Client: A tryptophan on one of the target's helices sits in the middle of this site. The target is a WYL domain-containing protein from Actinomycetes, possibly just one domain of it: MSCVEPTGDPVHRPEGFDLAESWREIADEVDRRRTPLEIQAICVPHGIGLLRMGLGDRLEVGGSTADGRIEVVIRGYNEHTLAGELAGLIEWLEVTGPPGVRDHLASIGNALVERYG

My starting design is a 70-residue minibinder: PSLLNLTRRAMDDLAARVEVNSLDEIEALRILSKAFIRANGPFYSPVEVEDVFEFVDESFDLLKERFAAQ

In silico complex, binder last:
Amino acid sequence: MSCVEPTGDPVHRPEGFDLAESWREIADEVDRRRTPLEIQAICVPHGIGLLRMGLGDRLEVGGSTADGRIEVVIRGYNEHTLAGELAGLIEWLEVTGPPGVRDHLASIGNALVERYG
Amino acid sequence: PSLLNLTRRAMDDLAARVEVNSLDEIEALRILSKAFIRANGPFYSPVEVEDVFEFVDESFDLLKERFAAQ
Repeated sequence: MSCVEPTGDPVHRPEGFDLAESWREIADEVDRRRTPLEIQAICVPHGIGLLRMGLGDRLEVGGSTADGRIEVVIRGYNEHTLAGELAGLIEWLEVTGPPGVRDHLASIGNALVERYG
Repeated sequence: PSLLNLTRRAMDDLAARVEVNSLDEIEALRILSKAFIRANGPFYSPVEVEDVFEFVDESFDLLKERFAAQ
């Protein structure tokens, strides 16, 4: 607002509420506050689209590993909920840490084998 | 996709296409967001639906604060 401009210059930045930018910033902040758990994982390149579809902004894509997979950071509410979300993605994704989500994934795997095996 | 992702995508699209000039108009967007959630909610668990309602309420409370501060 308090911009000093030369006399006679036109204003190309009219005052107004930028709804799109404000909404995006706020929604990102609220989403982050509500998903405090962070875990690390490695994803095959062709799985990134599937992860983005399910996780949205909770997915942060990093660099490649030596074997060509992609490092990612995933946010979630807690270990139990996040493990449930990731169980269907294990074909494309390997959780590397912390161990809590991996332990929950192992429990899900054991339960599935017991029920359906 | 999750109900949250679906709702956020819908709101991103809407926010790019409309302008608001009052707190009442911001409240109208909150109402639209909740109507969207209700329309899609039968395909999701009640817990997930309630979580997205809470996300919307927190987000719109902050949006109103930002609008009022301008």

Consultant: That tryptophan is the target's W23, which the binder's first and third helices both touch. Every structure and binding outcome I describe is computed, not measured.

Client: Is F67S predicted to be a favourable change for binding?

Consultant: Neutral, so the starting design remains the current lead. Serine, near the end of the binder's third helix, still touches the target's F17, while the binder's R66 switches from the target's E25 to E29. The large ring appears dispensable here.

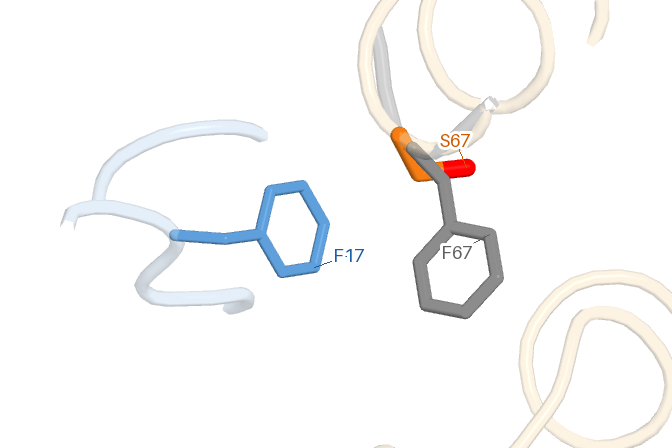
F67S beside the target's F17, with the old side chain gray, the new one orange and target residues blue. Each close-up shows one of several predicted models, with close polar atoms joined by dashes; the text follows the consensus of the predictions, so the two can differ.

Client: How does a candidate with A16S and L63H bind compared with the current lead?

Consultant: Far more weakly, by prediction, with no reliable placement on the target. The binder's A16 only grazes the target's A20, but its L63 nestles among the target's F17, L19, S22, W23 and I26. A polar ring probably suits that greasy patch poorly, though neither change is tested alone.

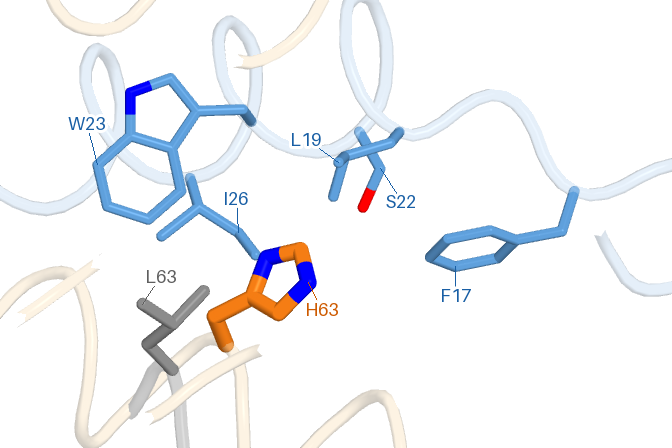
L63H with the target's F17, L19, S22, W23 and I26.

Client: Do R8K and D12L make this a weaker binder?

Consultant: No, a stronger one in the prediction, and this becomes the current lead. In the first helix, lysine keeps arginine's salt bridges to the target's D28 and D31, loses the one to D57 in this model, and adds a backbone hydrogen bond with W23. Leucine replaces aspartate's hydrogen bond to W23 with nonpolar contact. Covering that ring plausibly helps, but the credit belongs to the pair.

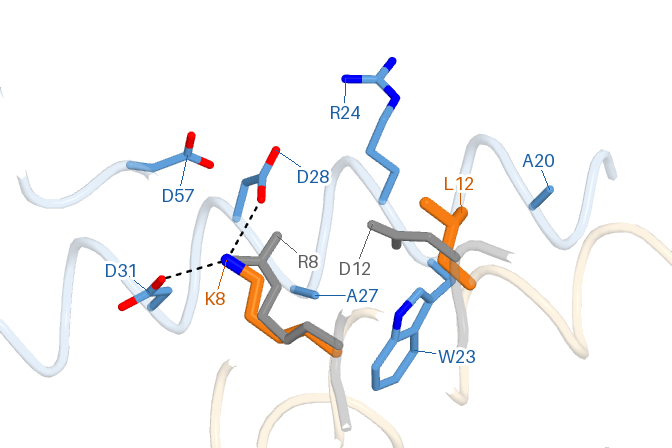
R8K and D12L with the target's A20, W23, A27, D28, D31 and D57.

Client: Is the candidate with N5Y and D51R predicted to be the better binder?

Consultant: Yes, predicted better, and both changes carry forward. The binder's N5 lies at the fringe, and tyrosine finds no lasting contact there. In the third helix, aspartate 51 pairs with the target's R34, whereas arginine lies against the target's Y77 and T81 and hydrogen-bonds to T81. That new foothold is the likelier cause, although the changes arrive together.

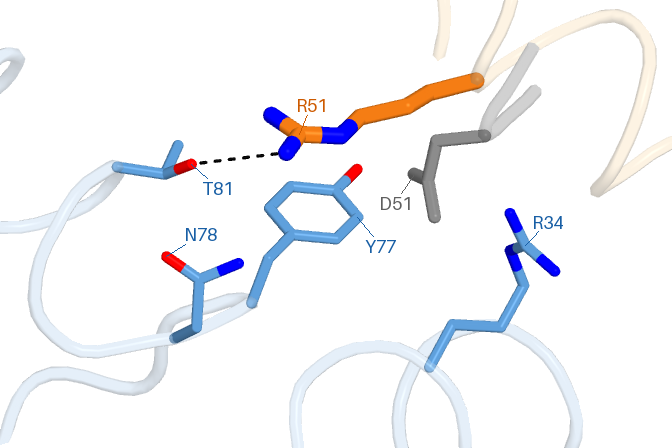
D51R with the target's R34, Y77, N78 and T81.

Client: If L29R went in, would the complex be more or less stable?

Consultant: Less stable, as modelled. Arginine in the binder's second helix still touches the target's L19, as leucine does, but the binder's V20 loses contact with the target's F17. A charge probably disturbs this hydrophobic corner.

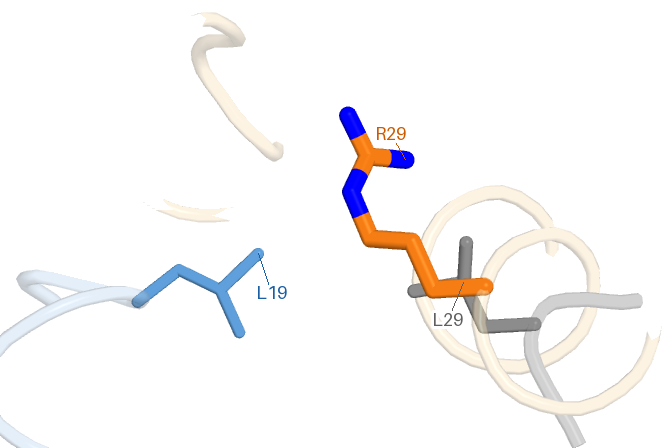
L29R beside the target's L19.

Client: Is binding lower or higher after L4R and E54Q?

Consultant: Predicted lower. Leucine 4 hardly reaches the target; arginine forms a salt bridge with the target's D31 but also approaches its positive R58. Glutamine 54 reduces a salt bridge with the target's R34 to a hydrogen bond. Either the repulsion or the lost charge pair could be responsible.

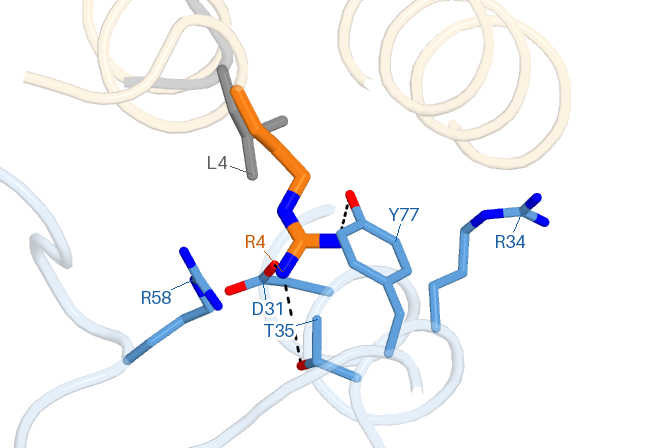
L4R with the target's D31, R34, R58 and Y77.

Client: Would R51Y be favourable?

Consultant: No, it is predicted to be unfavourable. Tyrosine rests against the target's R34 and Y77 but gives up arginine's hydrogen bond to T81, and the binder's K8 loses its links to the target's W23, D28 and D57. Ring contact seems a poor substitute for arginine's polar tip.

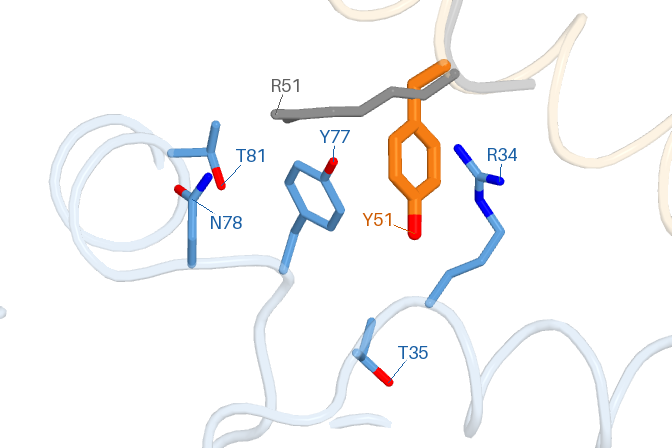
R51Y with the target's R34, Y77 and T81.

Client: How does the candidate with A16E and L63E compare with the current lead?

Consultant: It is expected to bind more weakly. Position 16 stays peripheral. Glutamate 63 hydrogen-bonds to the target's S22 and W23 backbone, but loses leucine's contacts with F17 and L19. As with histidine, a polar group seems ill suited here, though position 16 changes both times too.

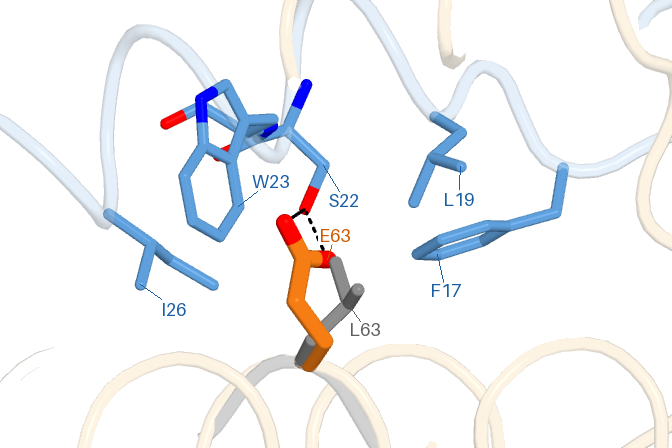
L63E with the target's F17, L19, S22, W23 and I26.

Client: Do E54M and F55H weaken binding?

Consultant: Yes, the prediction is weaker. Methionine touches the target's R34 without glutamate's salt bridge. Histidine hydrogen-bonds to the target's backbone at A27 and D31, but loses phenylalanine's contact with W23. Both losses may matter, and this candidate cannot separate them.

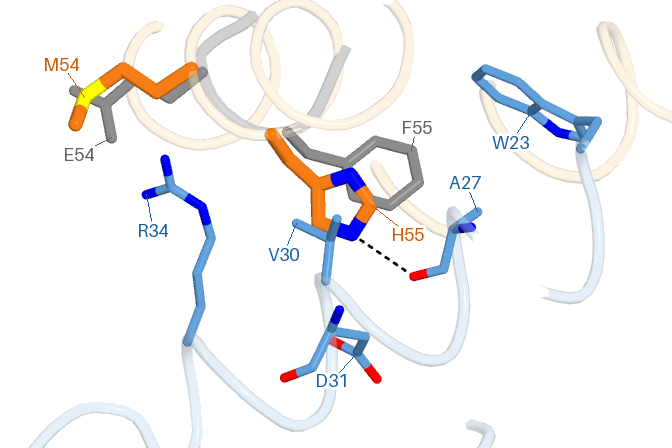
F55H and E54M with the target's W23, A27, V30, D31 and R34.

Client: Is the candidate with R51K and E58R predicted to be better?

Consultant: No, predicted far worse. Lysine only brushes the target's R34 and T81, abandoning arginine's hold on Y77 and T81. At binder position 58, salt bridges to the target's R33 and R34 give way to a like charge near R33, and the binder's E54 loses its bridge too. Charge reversal probably compounds the lost foothold.

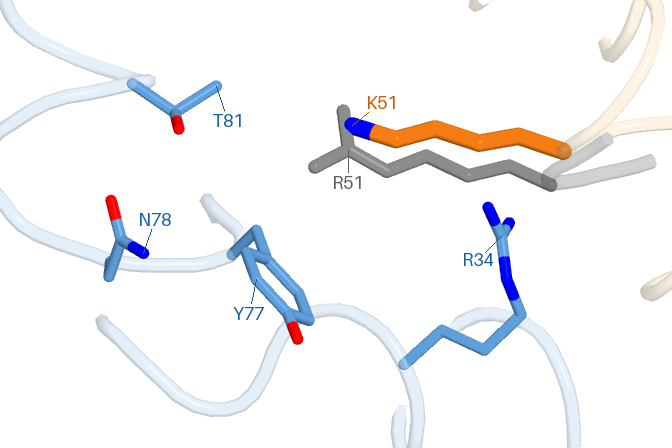
R51K with the target's R34, Y77 and T81.

Client: Would L29I make the complex more or less stable?

Consultant: About equally stable in the model, so the current lead stays. Isoleucine makes fainter contact with the target's L19 than leucine does. Set beside the arginine result, this suggests that staying nonpolar matters more than exact shape.

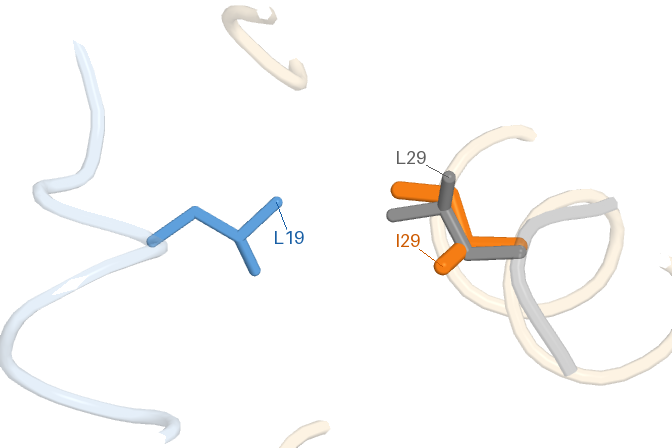
L29I beside the target's L19.

Client: Is binding lower or higher after R51M?

Consultant: Lower, by prediction. Methionine keeps contact with the target's Y77 but loses T81, hydrogen bond included. This single change suggests that arginine supplies more than a long, flexible chain.

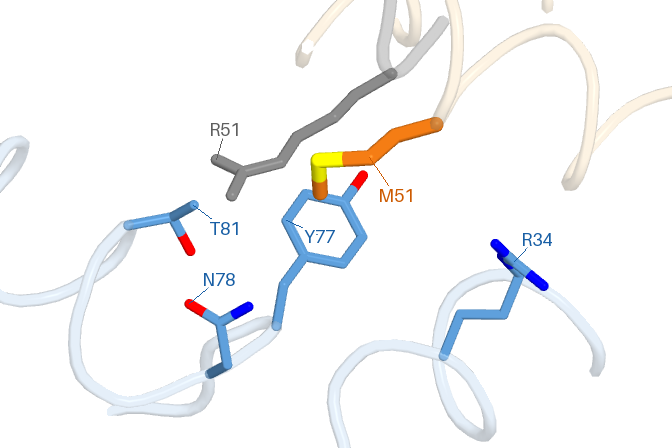
R51M with the target's R34, Y77 and T81.

Client: Are A15V and E58L favourable together?

Consultant: No, they are computed to be unfavourable. Valine adds the target's W23 to alanine's contacts with L19 and A20. Leucine still touches the target's V30 but cannot pair with R33 and R34 as glutamate does, and the binder's K8 and F55 also lose contacts. I suspect the missing acid, though valine may contribute.

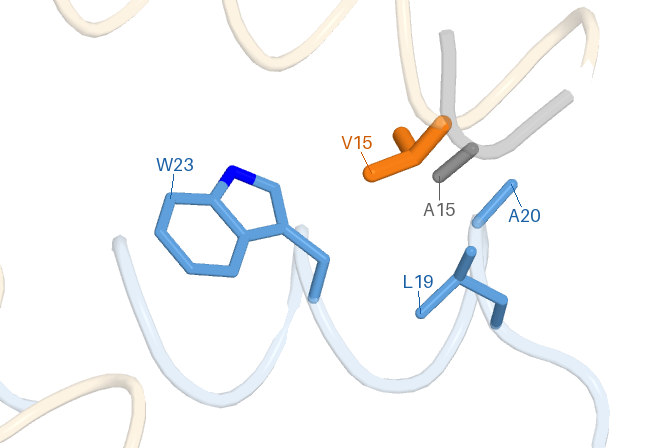
A15V with the target's L19, A20 and W23.

Client: How does the S2D candidate compare with the current lead?

Consultant: It is predicted to bind more tightly, and takes over as the current lead. Serine, in the binder's opening loop, has no persistent partner. Aspartate forms a salt bridge with the target's R58, touches L55 and makes a backbone-to-backbone hydrogen bond with M53. The binder's L4 now meets the target's D31, and its Y5 meets G56 and D57, so the acid appears to pin down this whole end.

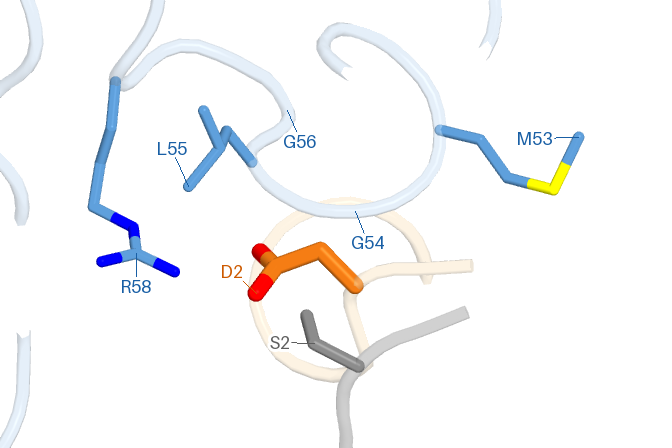
S2D with the target's M53, L55, G56 and R58.

Client: Does L23P make this a weaker binder?

Consultant: No, predicted binding is essentially unchanged, and the change is not kept. Neither leucine nor proline has a regular target partner at this spot in the binder's second helix. Proline often disrupts helices, but seems tolerated here.

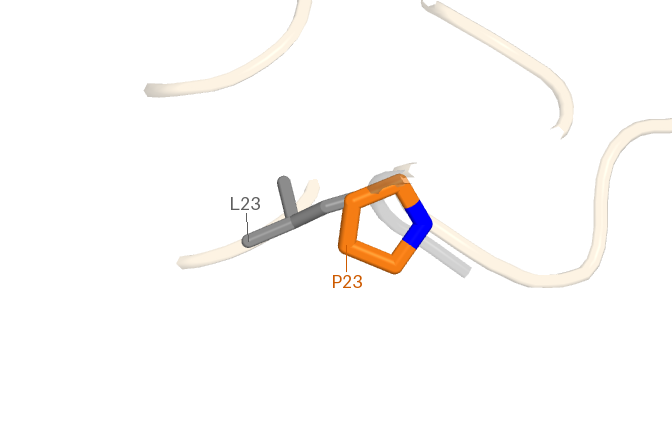
L23P, with no target residue close enough to be drawn.

Client: Is S59Y predicted to be the better binder?

Consultant: No, predicted worse. Serine touches only the target's W23, while tyrosine also reaches I26, A27 and V30 and hydrogen-bonds to D31. However, the binder's L4 loses the target's D31, and its K8 loses W23 and A27. The bulky ring probably crowds the first helix, so extra contact brings no net gain.

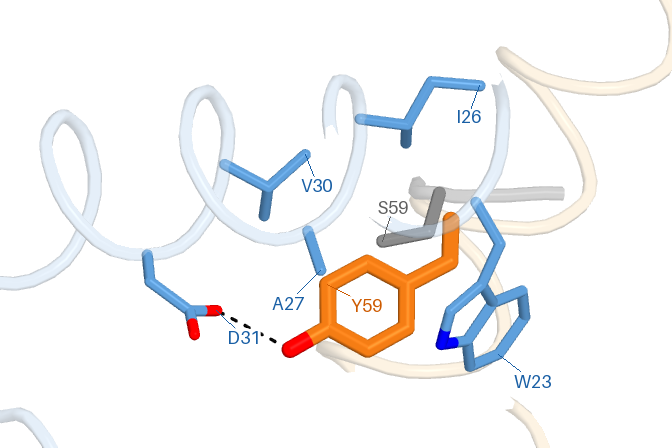
S59Y with the target's W23, I26, A27, V30 and D31.

Client: With A15M and R17Q, would the complex be more or less stable?

Consultant: About equally stable, as modelled, and neither is kept. Methionine extends alanine's contacts from the target's L19 and A20 to W23, while the binder's F55 loses W23, perhaps an even trade. Binder position 17 does not engage the target with either side chain.

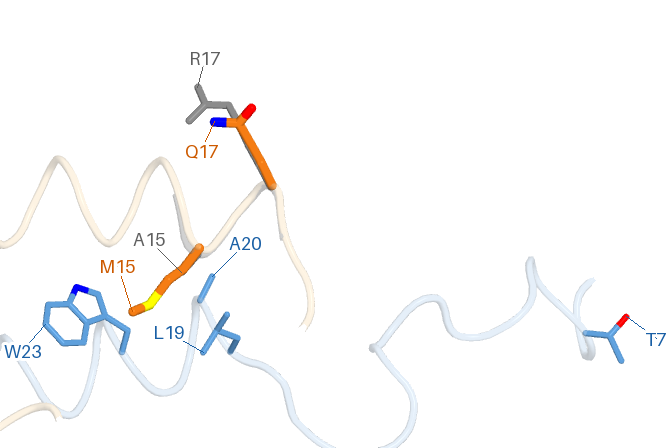
A15M and R17Q with the target's L19, A20 and W23.

Client: Is binding lower or higher after R51F?

Consultant: Predicted far lower. Phenylalanine lies against the target's R34 and Y77 but loses arginine's hydrogen bond to T81, as every replacement tried does. The binder's L4 and Y5 also lose their contacts, which may add to the drop.

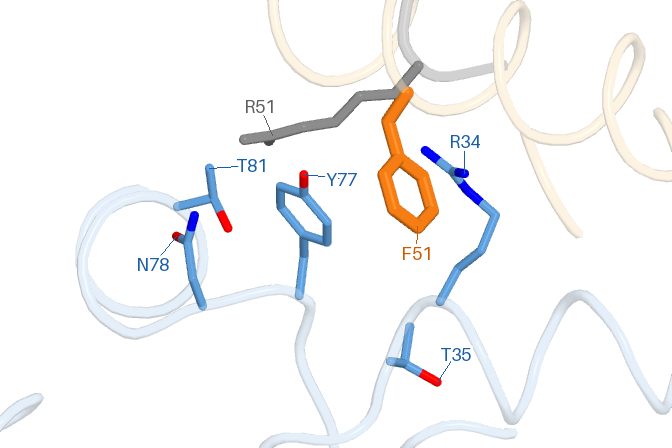
R51F with the target's R34, Y77 and T81.

Client: Which design comes out best overall?

Consultant: The one carrying S2D, N5Y, R8K, D12L and D51R. It is predicted to bind far better than the start, with a confidently modelled interface: PDLLYLTKRAMLDLAARVEVNSLDEIEALRILSKAFIRANGPFYSPVEVERVFEFVDESFDLLKERFAAQ

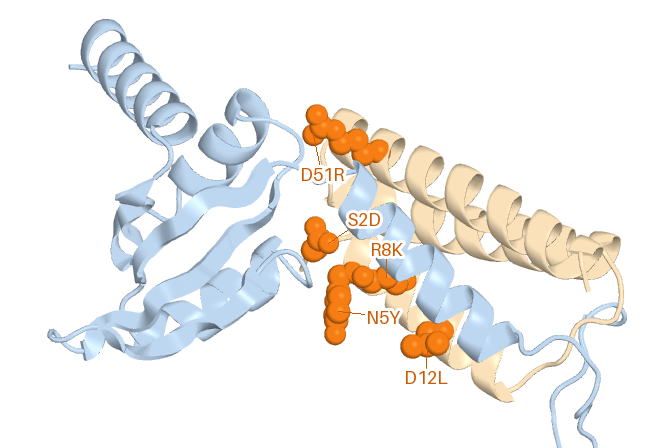
The final complex, with the target pale blue, the binder pale orange and side chains that differ from the start as orange spheres.

Client: So what does this target want from a binder?

Consultant: The predictions favour a nonpolar centre with matched charges around it. The binder's M11, L12, F55, F60 and L63 cover the target's W23, with a small residue at binder position 59. The binder's V20, L29 and L63 meet the hydrophobic patch around the target's F17 and L19.

Around that centre, they favour aspartate at binder position 2 for the target's R58, lysine at 8 for its D28, D31 and D57, and glutamates at 54 and 58 for its R33 and R34. Position 51 prefers arginine, which reaches the target's Y77 and hydrogen-bonds to T81. Binder positions 17, 23 and 67 look more forgiving.

Avoid replacing that arginine, putting a charge at 29 or adding a bulky ring at 59. On less certain evidence from paired changes, also avoid polar residues at 55 and 63, losing the acids at 54 and 58, and placing positive charges beside the target's arginines.